Engineer: What surface does this minibinder cover on its target, an archaeal DUF2299 domain-containing protein?

Target: MVKDKVEKWCSEEGILKEKVDDPNSEFNLVISFPDEAQVLNILQPKGKDYVWIVSRTVVSSEHKERLKKKSAEELENFLWDLRFTLASRPTSFNLQISNGVLEGFTITYRIYSDGLNKHTLMQAIREVHKSRLIVLWKLIHATK

Starting binder: DPSFRLFNFVIPPDDDDDDDDDDLPPYYISIFSPPGITEEAIYKEVREVMKKNGVNPDKYDEKIKRRLRRTFGR

Predicted complex (target, then binder):
Amino acid sequence: MVKDKVEKWCSEEGILKEKVDDPNSEFNLVISFPDEAQVLNILQPKGKDYVWIVSRTVVSSEHKERLKKKSAEELENFLWDLRFTLASRPTSFNLQISNGVLEGFTITYRIYSDGLNKHTLMQAIREVHKSRLIVLWKLIHATK
Amino acid sequence: DPSFRLFNFVIPPDDDDDDDDDDLPPYYISIFSPPGITEEAIYKEVREVMKKNGVNPDKYDEKIKRRLRRTFGR
């Protein structure tokens, strides 16, 4: 039932891109939002009473090399600014860091079944995208 | 925005025959790259991301190349 609703709502909005065969989930969808170049996963882990929206991004070697040109202090300030910014938002996040350099990040949001409808789903998708966009823009700004 | 490009790939499940129910689900990973990145450079990035996620990229080499050709308009 949750699967059918989420698939229906994503199809109605024209954002459903594909279905992923995932034995650890009741369902796992790929959507494109806000455009065809940007994707998110929407899944329900087996046995859980929530839908999970997931965005996972890896920083390319070229951007990592640009970050490595910064001083240790500049890198630490960048990471703390990022943490403070992301912690103020309703989405969850995980930063992958090696030797002070951001290598990737994950943005997630959970919608429990008693709060799941088309409005809350679309709102959550927008919030995950906005948190991702914040990181991408800060990376662009830091790697000029 | 010409300031960056995103390249999106489904990371397939491990081709390990171990019975591990806690394997990470297959999902898209976006690679955040400069806008002028070459097809060859991003091909290398995709293969490295697969390795880091426990996937043998040699098994998907033609799939990677085909996806990138479409992305670069070839």

Analyst: It covers part of a sheet, pairs with an exposed strand and reaches the neighbouring helices. All structures and outcomes here are computed predictions, with no binding measurements behind them. Each design is compared with the parent sequence, the best so far.

Engineer: Would Pro34Leu with Lys52Asn be a step backward?

Analyst: No, the prediction is more like standing still. Leu34 keeps proline's contacts with target Glu62 and His63 and adds Arg66, while Asn52 removes a positive charge near target Lys64. These apparent gains bring no net benefit, so neither replacement is kept.

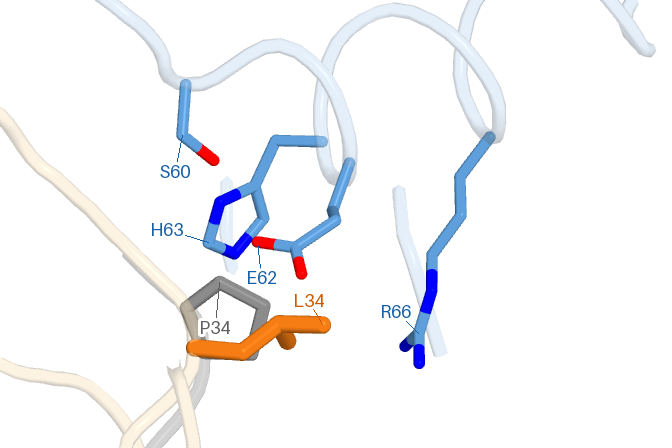
Pro34Leu near target Glu62, His63 and Arg66, with the old side chain gray, the new orange and target residues blue. Only one of the repeated predictions is pictured each time, with dashes for its possible hydrogen bonds; the discussion ignores those that don't recur across predictions.

Engineer: Tell me plainly whether Ser3Gly with Phe32Val helps or harms binding.

Analyst: It is predicted to help. On the binder's second strand, Phe32 reaches target His63, Leu136, Leu139 and Ile140. Valine keeps Leu136 and the strand pairing, and settles against Thr57 and Val59. Gly3 loosens a loop contact with target Ile140. Valine's preference for strands may explain the gain, though neither replacement is isolated. Both carry forward.

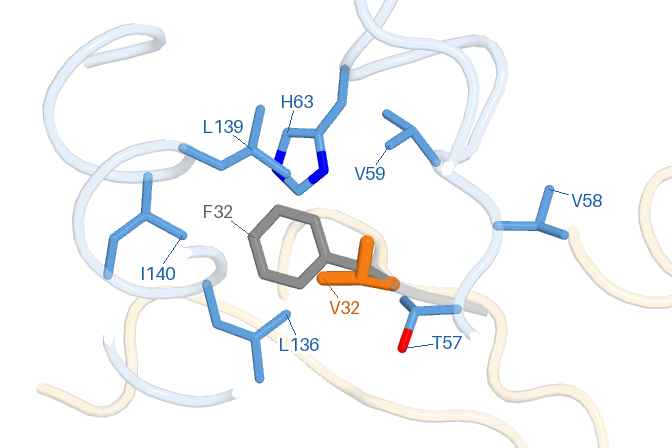
Phe32Val among target Thr57, Val59, His63 and Leu136.

Engineer: Which binds more tightly, Ser30Asp with Val32Ala or the parent sequence?

Analyst: The parent sequence, by a wide predicted margin. Asp30 gains a salt bridge to target Arg132, but Ala32 loses the packing against target Thr57, Val59 and Leu136. Lost hydrophobic contact, the cost of burying a charge, or both could be responsible.

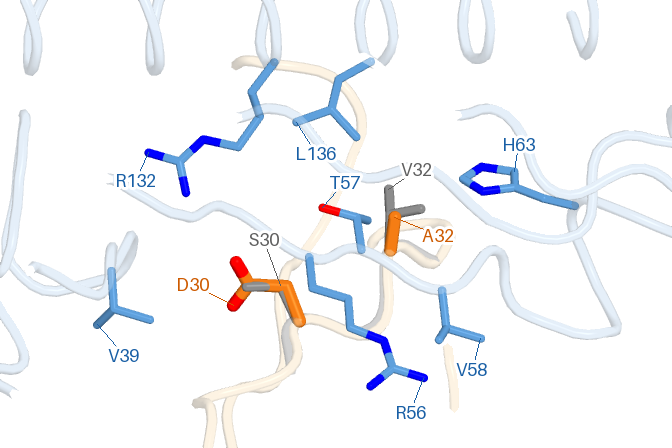
Ser30Asp and Val32Ala near target Thr57, Arg132 and Leu136.

Engineer: Pro25Ile with Tyr27Trp: good idea or bad?

Analyst: Neither; predicted binding holds steady. Ile25 gives up proline's contact with target Leu43. Trp27 meets the same target residues as tyrosine, Asn41, Leu43 and Val54, so the larger ring finds nothing new.

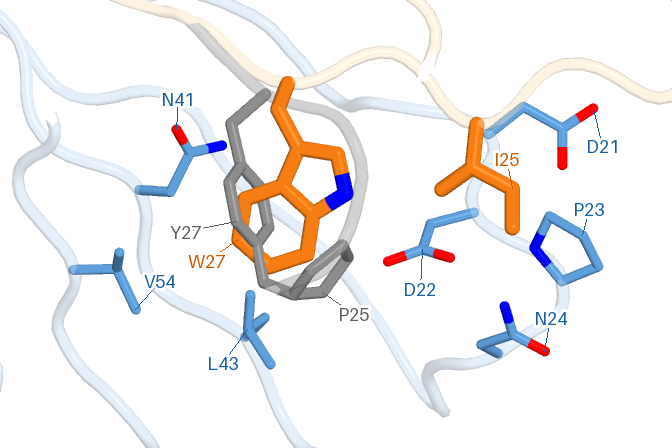
Pro25Ile and Tyr27Trp near target Asp22, Asn41, Leu43 and Val54.

Engineer: Is binding better after Val32Ala with Glu45Pro?

Analyst: No, it is predicted to be far worse. The binder cannot be placed reliably, so the new contacts are unknown. Alanine may sacrifice valine's packing, and proline may disrupt the binder helix from which Glu45 hydrogen-bonds to target Ser61.

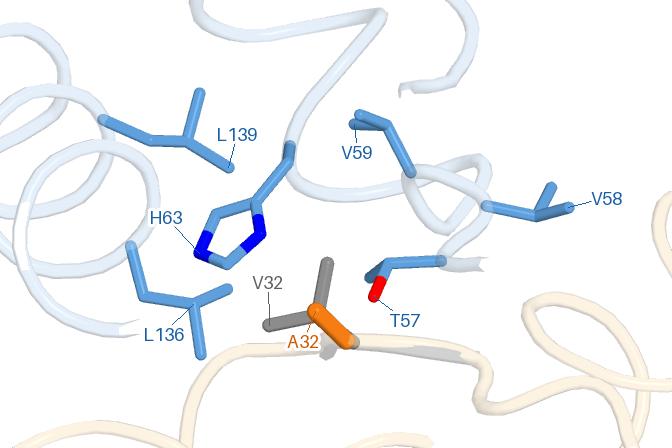
Val32Ala with target Thr57, Val59 and Leu136.

Engineer: Would Phe4Tyr set the binder back?

Analyst: No, it stays level in the prediction. Either ring lies against target Leu136 and Ile140, and the added hydroxyl seems to offer this hydrophobic patch nothing.

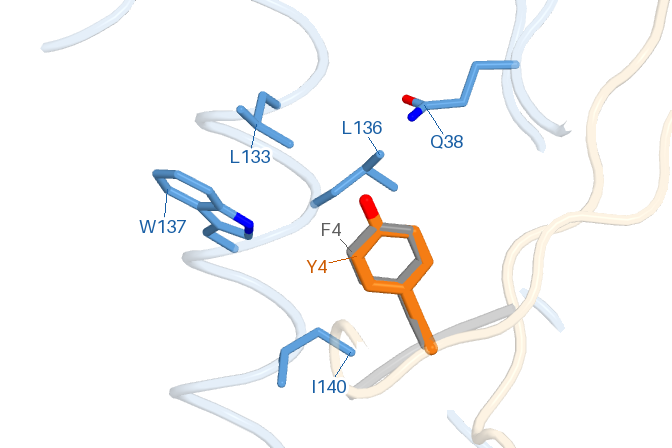
Phe4Tyr beside target Leu136 and Ile140.

Engineer: Does Pro34Asp with Glu45Phe help or harm?

Analyst: It harms predicted binding. Asp34 trades proline's packing for a salt bridge to target Arg66 and a hydrogen bond to His63, but sits near negatively charged Glu62. Phe45 rests on target Val58, Val59 and Ser60, losing the hydrogen bonds to Ser61. The repulsion or the lost bonds may outweigh the gains.

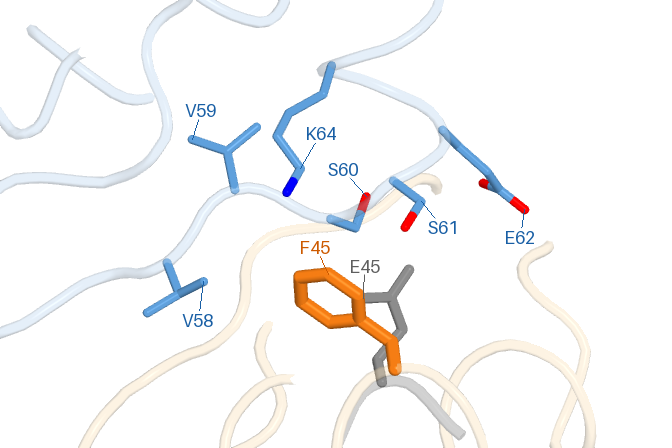
Glu45Phe near target Val58, Val59, Ser60 and Ser61.

Engineer: Compare Leu24Lys plus Glu45Arg with the parent sequence: which binds more tightly?

Analyst: Neither; their predictions look equivalent. Lys24 gives up leucine's packing across target Trp52, Val54, Arg56 and Thr106. Arg45 exchanges the bonds to target Ser61 for one to the Val59 backbone and a salt bridge to Glu103, though it approaches positive Lys64. One set of polar contacts may substitute for another.

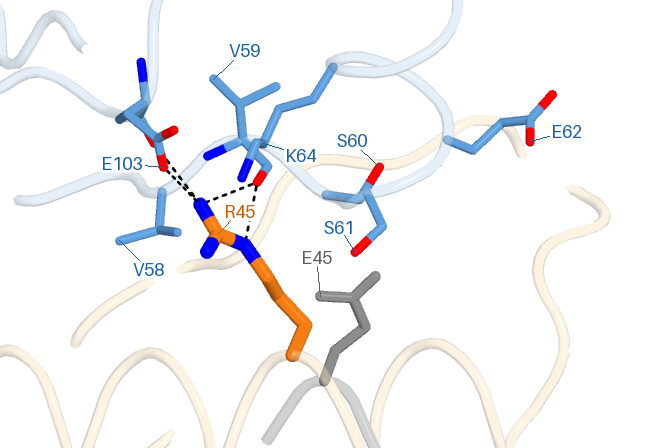
Glu45Arg near target Val59, Ser61, Lys64 and Glu103.

Engineer: Asp23Ala with Val32Pro: good or bad for binding?

Analyst: Bad; predicted binding drops sharply, and no trustworthy arrangement emerges. Asp23 only grazes target Trp52, whereas Val32 pairs with the backbone of target Val58 and Ser60. Proline lacks the amide hydrogen that such pairing uses, making it the likelier cause.

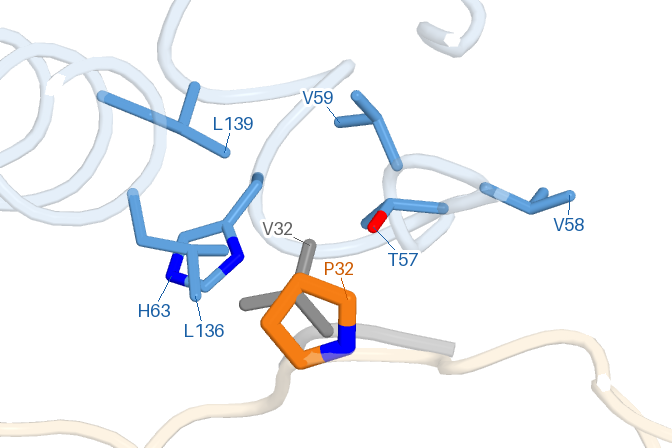
Val32Pro with target Thr57, Val58 and Val59.

Engineer: Is binding better after Gly3Trp with Tyr28Gln, or not?

Analyst: Not better; it is predicted to be unchanged. Trp3 gains packing against target Ile140. Gln28 loses tyrosine's contacts with target Glu18 and Val30, but keeps Val39 and the backbone bond to Asn41. The effects could cancel, or both be small.

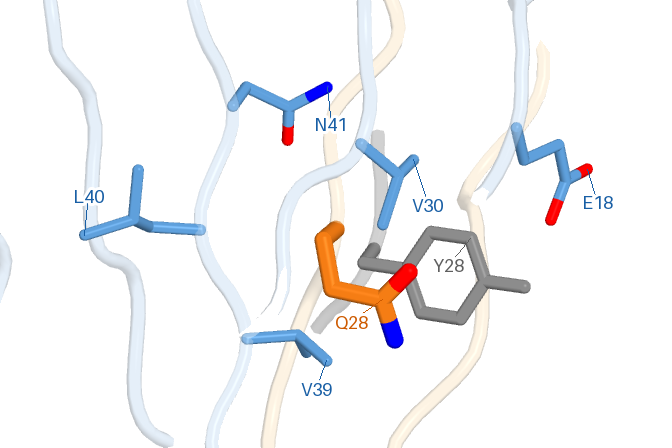
Tyr28Gln near target Glu18, Val30, Val39 and Asn41.

Engineer: Would Pro25Ile with Ile29Leu be a step backward?

Analyst: No, a step sideways in the prediction. Ile25 only brushes target Leu43, where proline rests, and Leu29 covers target Arg56 and Val58 just as isoleucine does.

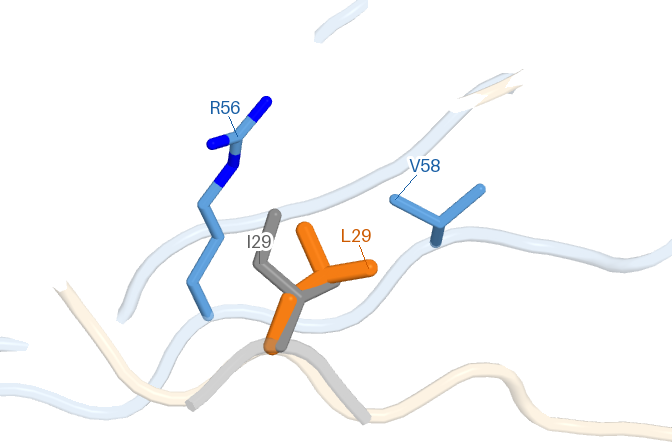
Ile29Leu beside target Arg56 and Val58.

Engineer: Plainly, does Pro25Thr with Val32Phe help or harm?

Analyst: It harms modelled binding. Thr25 lets go of target Leu43. Phe32 again reaches target His63, Leu139 and Ile140 at the expense of Thr57 and Val59, and binder Leu6 loses target Leu136. This supports a preference for valine, though threonine may contribute.

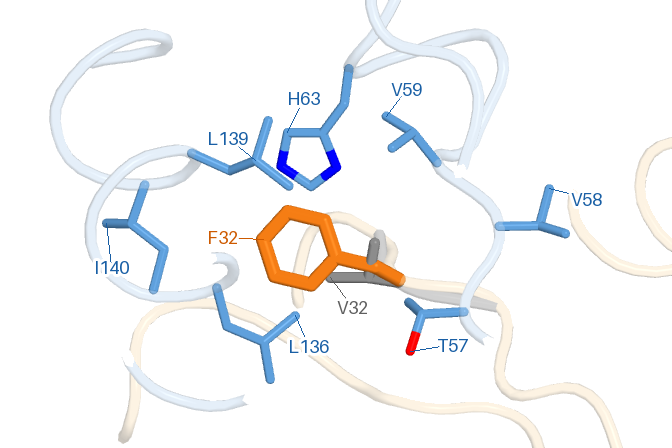
Val32Phe among target Val59, His63, Leu139 and Ile140.

Engineer: Which holds the target more tightly, Ile29Met with Val32Tyr or the parent sequence?

Analyst: The parent sequence is predicted to, by far. Met29 keeps the contacts with target Arg56 and Val58. Tyr32 hydrogen-bonds to the target's Ile140 backbone but leaves Thr57, and binder Leu6 again loses target Leu136. The ring may be too bulky, although methionine could share the blame.

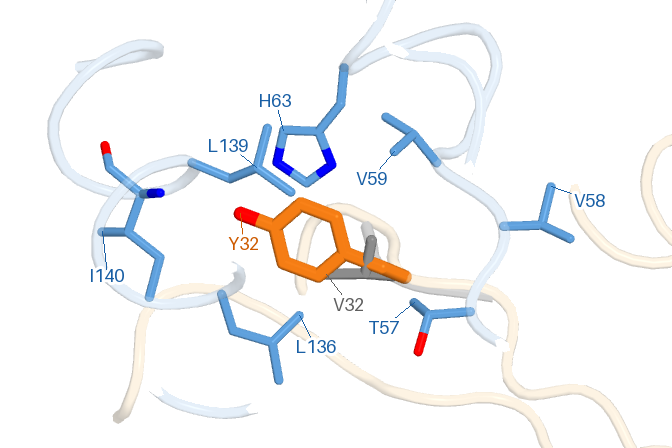
Val32Tyr among target Thr57, His63, Leu136 and Ile140.

Engineer: Leu24Lys alone: good idea or bad?

Analyst: Neither, really; computed binding holds. Leucine lies across target Trp52, Val54, Arg56 and Thr106, while lysine finds no lasting partner, so this loop contact appears dispensable.

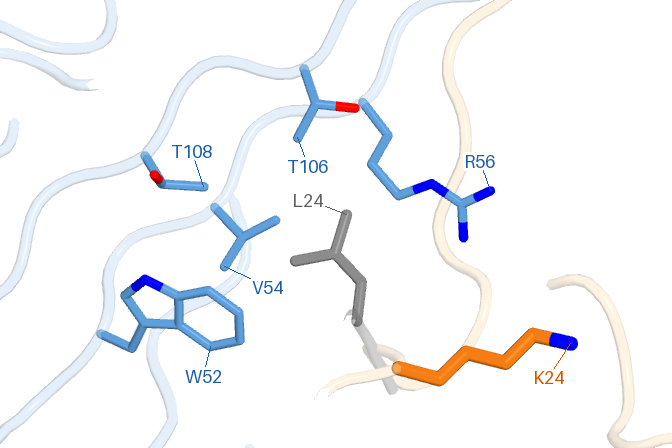
Leu24Lys near target Trp52, Val54, Arg56 and Thr106.

Engineer: Does binding improve after Phe4Tyr with Ile29Val?

Analyst: No, the prediction is about the same. Tyr4 still covers target Leu136 and Ile140, and the smaller Val29 still reaches target Arg56 and Val58. Binder Leu6 loses target Leu136 here too, so that loss alone probably doesn't explain the earlier setbacks.

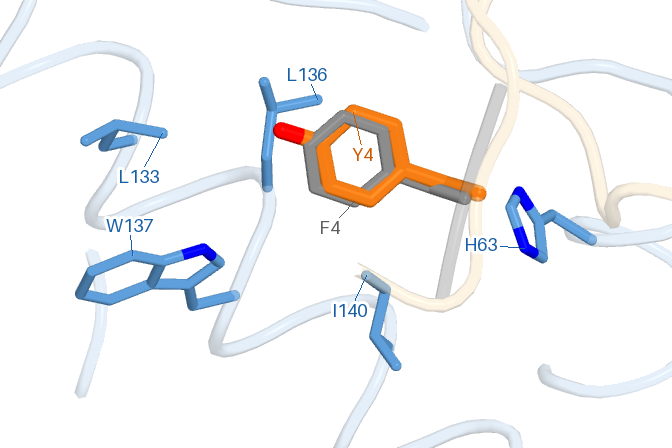
Phe4Tyr near target Leu133, Leu136, Trp137 and Ile140.

Engineer: Would Val10Leu with Ile29Val be a step backward?

Analyst: No, a predicted step forward. On the binder's first strand, Val10 skims target Glu18, and the longer leucine also brushes Val20. Val29 retains target Arg56 and Val58. Since Ile29Val brings no gain alongside Phe4Tyr, Leu10 is the likelier contributor, though such light contact explains little. Both replacements join the parent sequence.

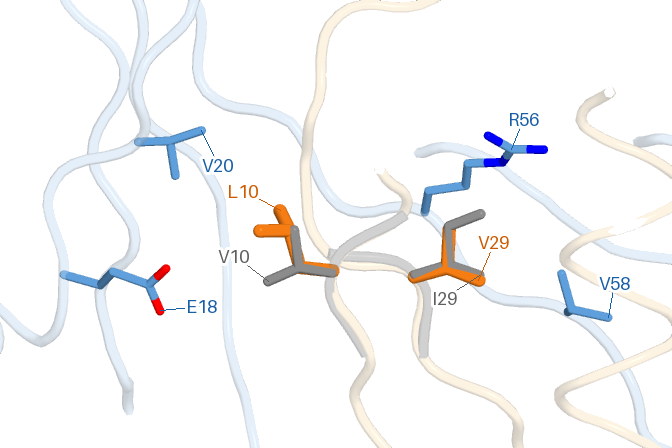
Val10Leu and Ile29Val with target Glu18, Val20, Arg56 and Val58.

Engineer: Tell me whether Ser30Asp with Ser33Ile helps or harms.

Analyst: It harms predicted binding greatly. Asp30 again forms a salt bridge with target Arg132, and Ile33 loses serine's faint contacts with target Ser60 and His63. Meanwhile, binder Val32 loses target Thr57 and Val59 and its backbone bond to Val58. Either replacement may pull the strand out of position.

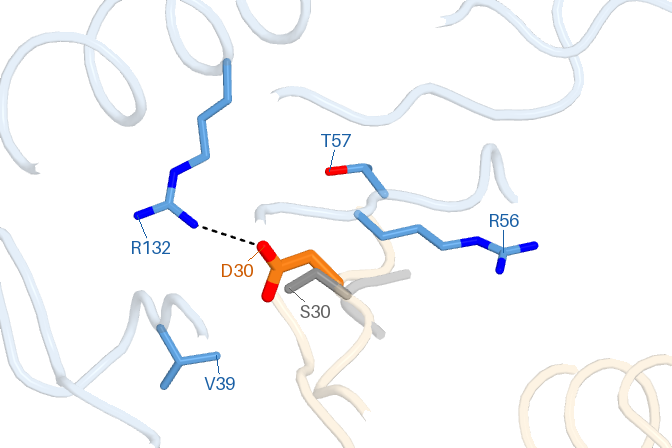
Ser30Asp near target Arg56, Thr57 and Arg132.

Engineer: Compare Tyr27Leu with the parent sequence: which binds more tightly?

Analyst: The Tyr27Leu design, in the prediction, so it is kept. Leucine retains tyrosine's contacts with target Asn41 and Val54 and adds Arg56. A compact aliphatic side chain seems to fit this sheet surface better than tyrosine or tryptophan.

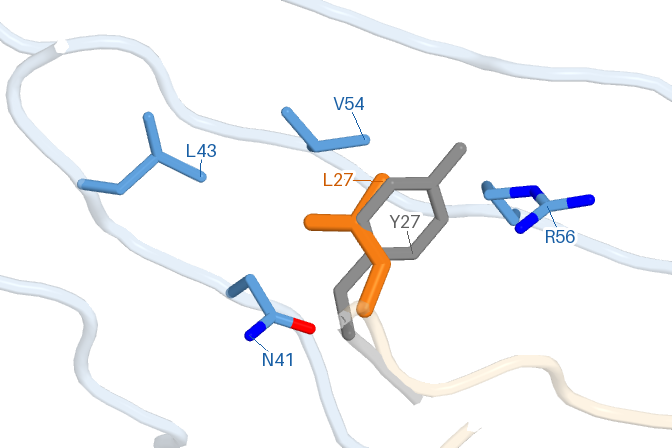
Tyr27Leu beside target Asn41, Val54 and Arg56.

Engineer: Which design is best overall?

Analyst: The one carrying Ser3Gly, Val10Leu, Tyr27Leu, Ile29Val and Phe32Val. It is predicted to bind far better than the start, with a confidently modelled interface.

Final binder: DPGFRLFNFLIPPDDDDDDDDDDLPPLYVSIVSPPGITEEAIYKEVREVMKKNGVNPDKYDEKIKRRLRRTFGR

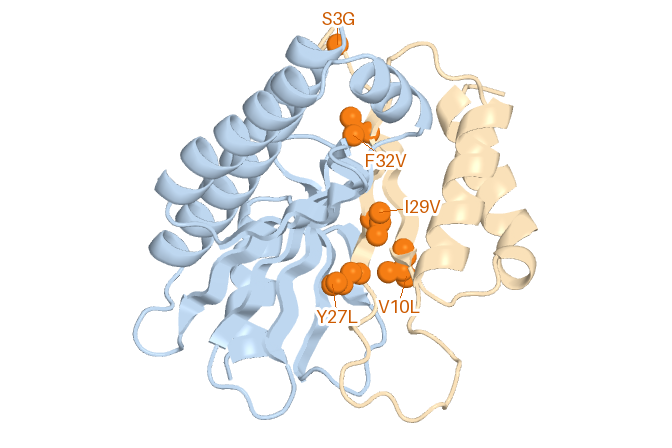
The whole final complex, target pale blue and binder pale orange, with side chains that differ from the start as orange spheres.

Engineer: What does this target want from a binder?

Analyst: The predictions favor a strand whose positions 30 and 32 pair with the backbone of target Arg56, Val58 and Ser60, with serine at 30 and valine at 32. They also favor leucine at binder position 27, probably leucine at 10, and an aliphatic residue at 29. Around that core, either phenylalanine or tyrosine at 4 covers target Leu136 and Ile140, and a long polar side chain at 45 supplies hydrogen bonds.

Designs with alanine, proline or an aromatic ring at 32 fare worse, as do those with aspartate at 30 or 34, isoleucine at 33, or proline or phenylalanine at 45, although each comes paired with another replacement. Preserving the strand's fit appears to matter more than adding a salt bridge.